# Substitutions in a minibinder against lipoprotein LpqH

A lone methionine sat among the strand residues of the site on LpqH, a lipoprotein from Mycobacteriaceae, in a surface that mixed nonpolar, polar and acidic side chains. The binder was a helical minibinder of 69 residues. All structures and effects on binding were computed from predictions of the interface, and none was measured.

Target sequence: MSPVQPNQARVTFGTNDAGPFTGVGCETKDGLTTINIEGHLHTTIELTDGEAPAVKSVNIGEIGSDGPALVYVEGVSGTPVVATRDGKNYTVTGSGMASNSASTEPPVDTPFDVAVTCP

Starting binder: MKEKYERAYRQFKNVAFLHDYRFSEIEKAGRPSPALLAAARRVTKALREAGRNYLEAAEEYIEDLERNQ

Computed backbone of the complex, before any changes:
């Protein structure tokens, strides 16, 4: 039951930073670990459980909002997304489809980088 | 349960946006490439799965509300 530490996360995509952060929550159920990172942009990551997790989805921000957002879903883009796990420490890197608040611009395949420590 | 429902809904909306974008590309192309059609199939499959997850999360949330009455 470690307390959540707001600066124990890094979430970036392109030139955007999702911080500052106010909390991290992690839950594992039915072989799937869900990581929620609360902050300026909310981030949700779904991974398979285990020592070599596979990334099912990454959602940073909300598409259609006034801010930038990124979405990755397994099988949708061609660029691999790779996760590592070391105890409670996770990294997730790869590319996803990103948008900004300009509703007329097409989404752009954009590199992202996440590092987070689960409580 | 509310937080899980909200997360599933957010993911569903994000995937729906990608789906809409891919189909707008198909409409603009007039004669879409095989690669564009393949990308559209992948995002359609992803949307079906996100929709299923969203509806399942909604059902769990309803059950939780009923249990806490």
């Amino acid at each position: 039951m470690s307390p959540v530490q707001p600066n124990q996360a890094r979430v970036t995509f392109g030139t955007n930073d999702a911080g500052p952060f106010t909390g991290v929550g992690c839950e594992t159920k039915d072989g799937l670990t869900t990581i929620n990172i609360e902050g300026h942009l909310h981030t949700t990551i779904e991974l398979t459980d285990g020592e070599a997790p596979a990334v099912k989805s990454v959602n940073i921000g909300e598409i259609g909002s006034d801010g930038p957002a990124l979405v990755y879903v397994e099988g949708v883009s061609g660029t691999p997304v790779v996760a590592t796990r070391d105890g409670k420490n996770y990294t997730v890197t790869g590319s996803g489809m990103a948008s900004n608040s300009a509703s007329t611009e097409p989404p752009v395949d954009t590199p992202f980088d996440v590092a987070v420590t689960c409580p | 349960m509310k937080e899980k429902y909200e997360r599933a809904y957010r993911q569903f909306k994000n995937v729906a946006f990608l789906h809409d974008y891919r189909f707008s590309e198909i409409e603009k192309a007039g004669r879409p490439s095989p690669a564009l059609l393949a990308a559209a199939r992948r995002v359609t499959k992803a949307l079906r799965e996100a929709g299923r997850n969203y509806l399942e999360a909604a059902e769990e949330y309803i059950e939780d509300l009923e249990r806490n009455q």

Each mutant was made from, and compared with, the best design so far, called the reference. Substitutions always refer to the binder.

## 1. p.Arg42Lys

Binder Arg42, in helix 2, lay against target Gly75 and hydrogen-bonded to its backbone. In the p.Arg42Lys mutant, predicted binding was about as strong as in the reference, so arginine stayed. Lysine still touched Gly75 but lost the hydrogen bond, suggesting that this bond contributed little when made by arginine.

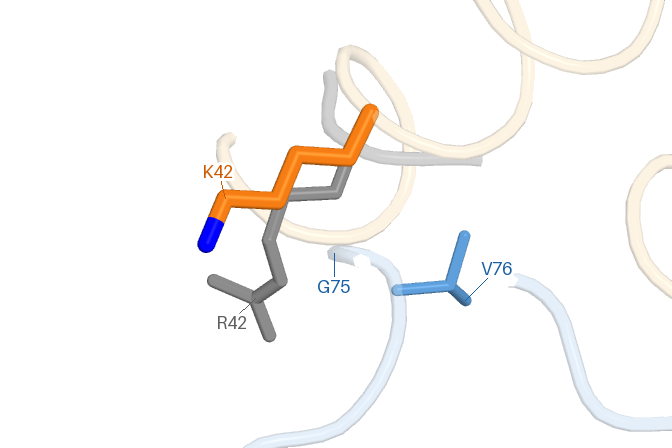
The p.Arg42Lys substitution, with the old side chain in gray, the new one in orange, and target Gly75 and Val76 in blue. Each close-up shows one of several predicted models, with close polar atoms joined by dashes; the text goes by what most predictions agree on, which may be fewer bonds.

## 2. p.Arg7Gln

Next came p.Arg7Gln, replacing a helix 1 arginine that rested on target Asn36 and hydrogen-bonded to it. It made little difference to modelled binding and was not kept. Glutamine only grazed target Thr34 and Asn36, but binder Arg10 gained a hydrogen bond to target His42, which may have compensated.

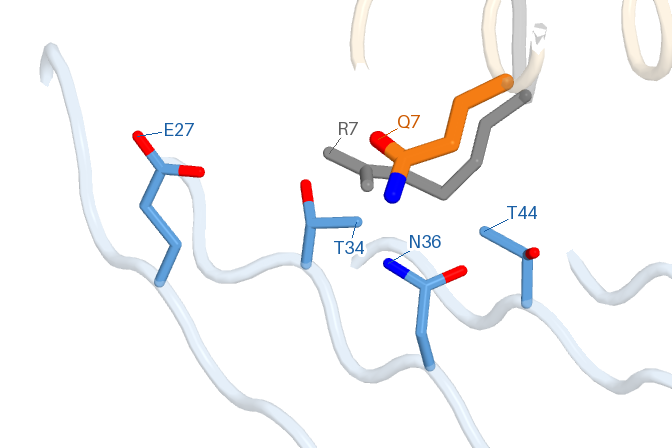
The p.Arg7Gln substitution beside target Glu27, Thr34, Asn36 and Thr44.

## 3. p.Asn14Trp

Binder Asn14, in helix 1, hydrogen-bonded to target Asn59 and the Ile63 backbone while nestling against Ile63 and Val71. The predicted effect of p.Asn14Trp on binding was a reduction, and the mutant was dropped. It could not be placed reliably on the target. The bulky indole probably could neither fit the space nor reproduce the amide's hydrogen bonds.

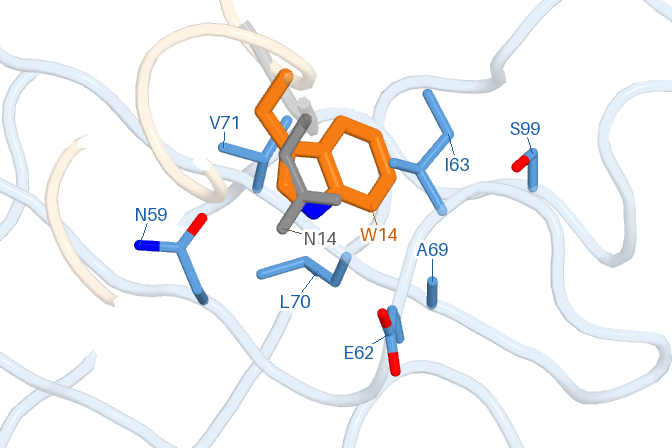
The p.Asn14Trp substitution among target residues including Asn59, Ile63 and Val71.

## 4. p.Lys13Arg

The substitution p.Lys13Arg changed a helix 1 lysine that formed a salt bridge with target Glu62. The computed outcome for binding was essentially no change, and lysine was retained. Arginine hydrogen-bonded to the backbone of target Ile63 instead, apparently trading one polar contact for another of similar worth.

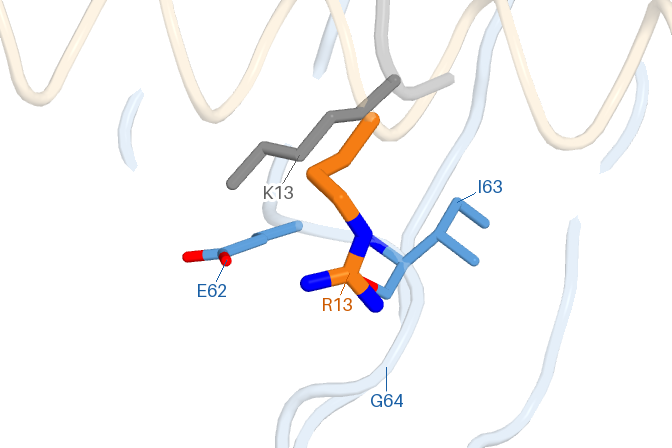
The p.Lys13Arg substitution near target Glu62, Ile63 and Gly64.

## 5. p.Arg22Ile

Binder Arg22, in helix 1, had no consistent contact with the target. In the p.Arg22Ile mutant, binding was predicted to be weaker than in the reference, which stood. No dependable binding mode emerged, and lost contacts did not explain the result. Isoleucine branches at its beta carbon and may have suited this stretch of helix poorly.

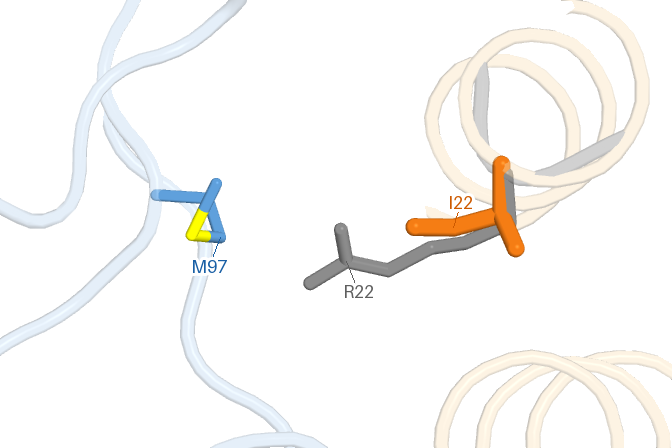
The p.Arg22Ile mutant laid onto the reference pose, near target Met97.

## 6. p.Asn14Ile

With p.Asn14Ile, a nonpolar side chain replaced the amide bonded to target Asn59 and the Ile63 backbone. It hurt predicted binding and was discarded. The binder's position became uncertain. Since isoleucine is much closer to asparagine in size than tryptophan is, lost hydrogen bonding seemed a likelier common cause than bulk alone.

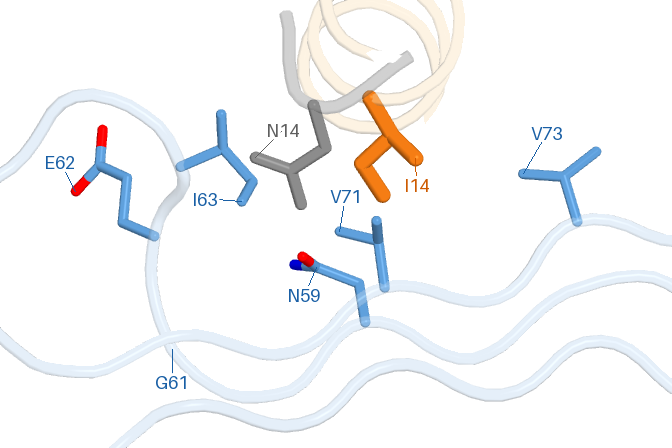
The p.Asn14Ile substitution with target Asn59, Gly61, Ile63 and Val71.

## 7. p.Arg22Leu

The substitution p.Arg22Leu again replaced the arginine that lacked a regular target partner. Its computed effect on binding, judged against the reference, was neutral, and it was not adopted. Leucine found no lasting contact either, and the binder sat differently on the target. Leucine favors helices more than isoleucine does, which could explain their different outcomes, although the altered pose clouded the comparison.

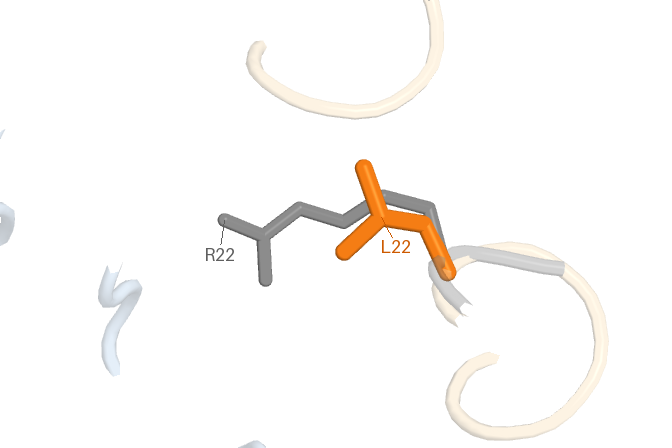
The p.Arg22Leu substitution, with the reference binder laid onto the new pose and no target residue close enough to draw.

## 8. p.Asn14Pro

In p.Asn14Pro, proline took the place of the asparagine that engaged target Asn59, Ile63 and Val71. The outcome was a decline in predicted binding, so asparagine remained. The complex had no trustworthy arrangement. Proline cannot donate hydrogen bonds and probably also distorted helix 1.

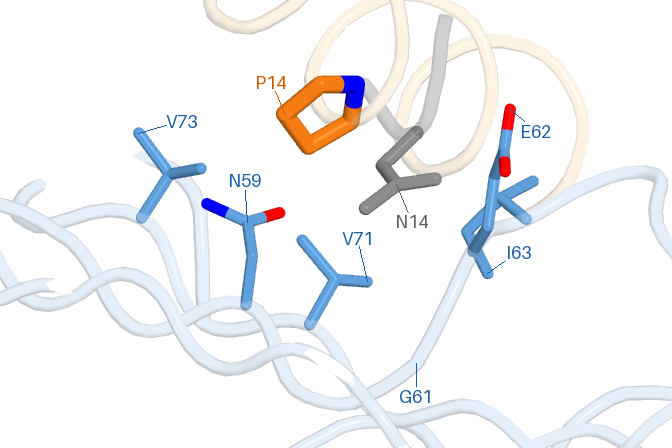
The p.Asn14Pro substitution facing target Asn59, Gly61, Ile63 and Val71.

## 9. p.Ala46Leu

Binder Ala46, in helix 2, sat against target Val73. In the p.Ala46Leu mutant, the modelled association was weaker than in the reference, and alanine was kept. The mutant's placement was unresolved, but a plausible reading was that leucine overfilled a gap suited to a methyl group.

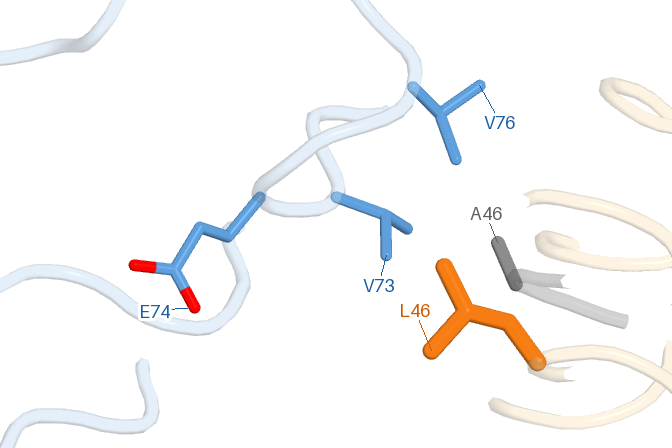
The p.Ala46Leu substitution beside target Val73, Glu74 and Val76.

## 10. p.Arg10Tyr

The next mutant, p.Arg10Tyr, altered a helix 1 arginine that leaned on target Glu62. It left predicted binding about the same and was set aside. Tyrosine also lay against Glu62, while binder Arg7 gained contact with target His42 and binder Gln11 hydrogen-bonded to target Thr44. A positive charge at position 10 therefore appeared dispensable.

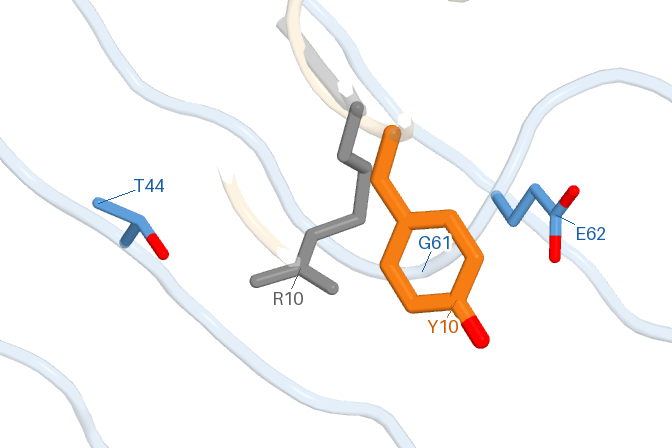
The p.Arg10Tyr substitution near target Thr44, Gly61 and Glu62.

## 11. p.Phe17Asp

Binder Phe17, in helix 1, covered the target loop residues Ile63 and Pro107. The effect of p.Phe17Asp was a reduction in computed binding, and the reference was unchanged. No well-defined complex resulted. A short, charged carboxylate would be costly to bury against these nonpolar residues and would leave much of the ring's space empty.

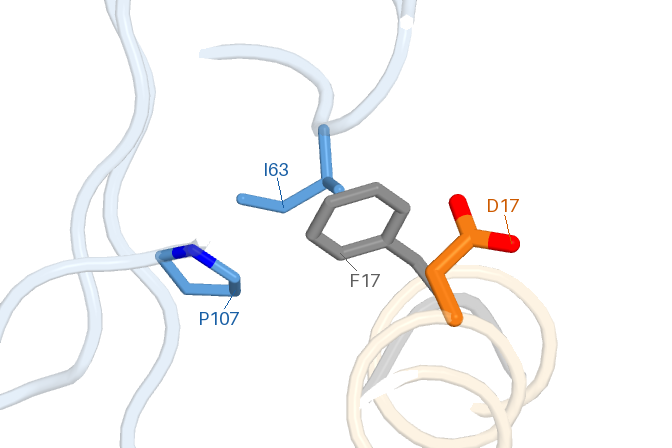
The p.Phe17Asp substitution with target Ile63 and Pro107.

## 12. p.Phe17Leu

The substitution p.Phe17Leu exchanged the ring touching target Ile63 and Pro107 for an aliphatic side chain. Predicted binding declined, and phenylalanine stayed. Again the binder could not be positioned with confidence. Nonpolar character alone seemed insufficient, pointing to a need for the ring's reach or flat face.

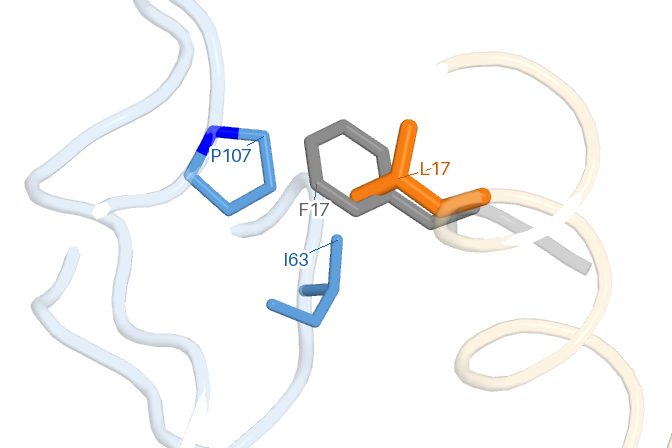
The p.Phe17Leu substitution with target Ile63 and Pro107.

## 13. p.Gln11Ile

Binder Gln11, in helix 1, rested against target Asn59. In the p.Gln11Ile mutant, binding was predicted to be far stronger, and this design became the reference. Isoleucine kept the Asn59 contact and also pressed against target Thr44. Its compact hydrocarbon probably fitted these strand residues more snugly, and avoided burying an amide that had lacked a hydrogen bond to the target.

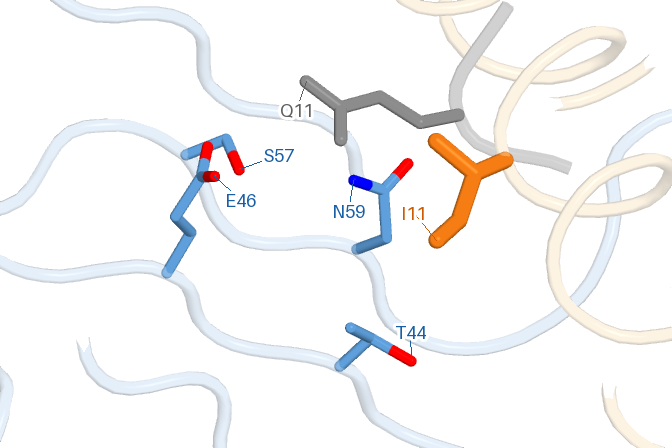
The p.Gln11Ile substitution facing target Thr44, Glu46, Ser57 and Asn59.

## 14. p.Arg42Asn

Then came p.Arg42Asn, at an arginine that in the new reference touched target Gly75 without a hydrogen bond. It helped modelled binding and was carried forward alongside Ile11. Asparagine held the contact and hydrogen-bonded to the Gly75 backbone. Losing such a bond had mattered little with lysine, so the advantage may have come from making it with a shorter, less flexible side chain.

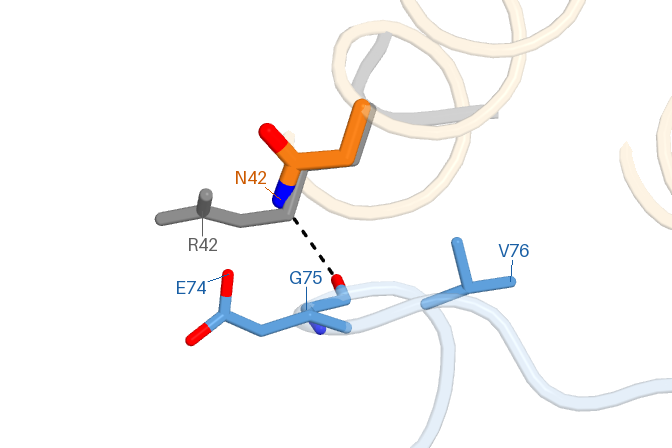
The p.Arg42Asn substitution beside target Glu74, Gly75 and Val76.

## 15. p.Tyr9Arg

Binder Tyr9, in helix 1, made no persistent target contact. The predicted effect of p.Tyr9Arg on binding was an improvement, and the substitution joined the reference. Arginine formed a salt bridge with target Glu62. Its length and positive charge likely allowed a previously idle position to engage this acidic loop residue.

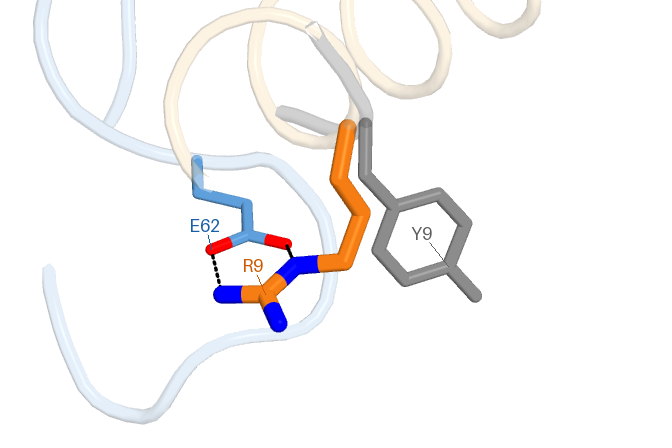
The p.Tyr9Arg substitution with target Glu62.

## 16. p.Glu3Ile

The substitution p.Glu3Ile removed a helix 1 carboxylate lying near the similarly charged target Glu38. The computed outcome for binding was no appreciable change, so glutamate stayed. Isoleucine only brushed Glu38, which gained a salt bridge with binder Arg7. These seemingly favorable changes did not explain the neutral result, though water may have screened the charges here.

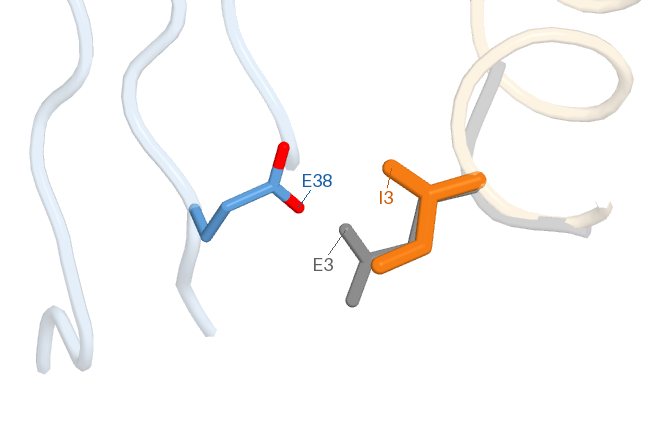
The p.Glu3Ile substitution with target Glu38.

## The resulting design

The best design combined p.Gln11Ile, p.Arg42Asn and p.Tyr9Arg. It was predicted to bind far better than the start, with a confidently modelled interface.

Final binder: MKEKYERARRIFKNVAFLHDYRFSEIEKAGRPSPALLAAARNVTKALREAGRNYLEAAEEYIEDLERNQ

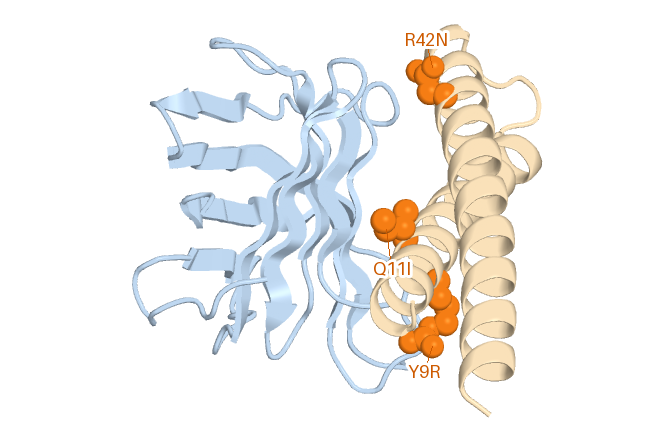
The whole final complex, with the target in pale blue, the binder in pale orange, and the substituted side chains Arg9, Ile11 and Asn42 as orange spheres.

## What LpqH wanted from a binder

The predictions favored an interface built mainly on helix 1: isoleucine at position 11 against target Thr44 and Asn59, asparagine at 14 bonding to target Asn59 and the Gly61 and Ile63 backbone, and phenylalanine at 17 over target Ile63 and Pro107. Basic side chains at 9 and 13 paired with target Glu62. Binder Leu18 and Tyr21 covered target Met97 in the final model, although neither was varied.

On helix 2, the predictions favored a short amide at position 42 for the target Gly75 backbone and a small side chain at 46 against target Val73. Positions 3, 7, 10 and 13 each tolerated the replacement tried. The changes to avoid, as modelled, were removing the amide at 14, losing the aromatic ring at 17, enlarging Ala46 to leucine and placing isoleucine at 22.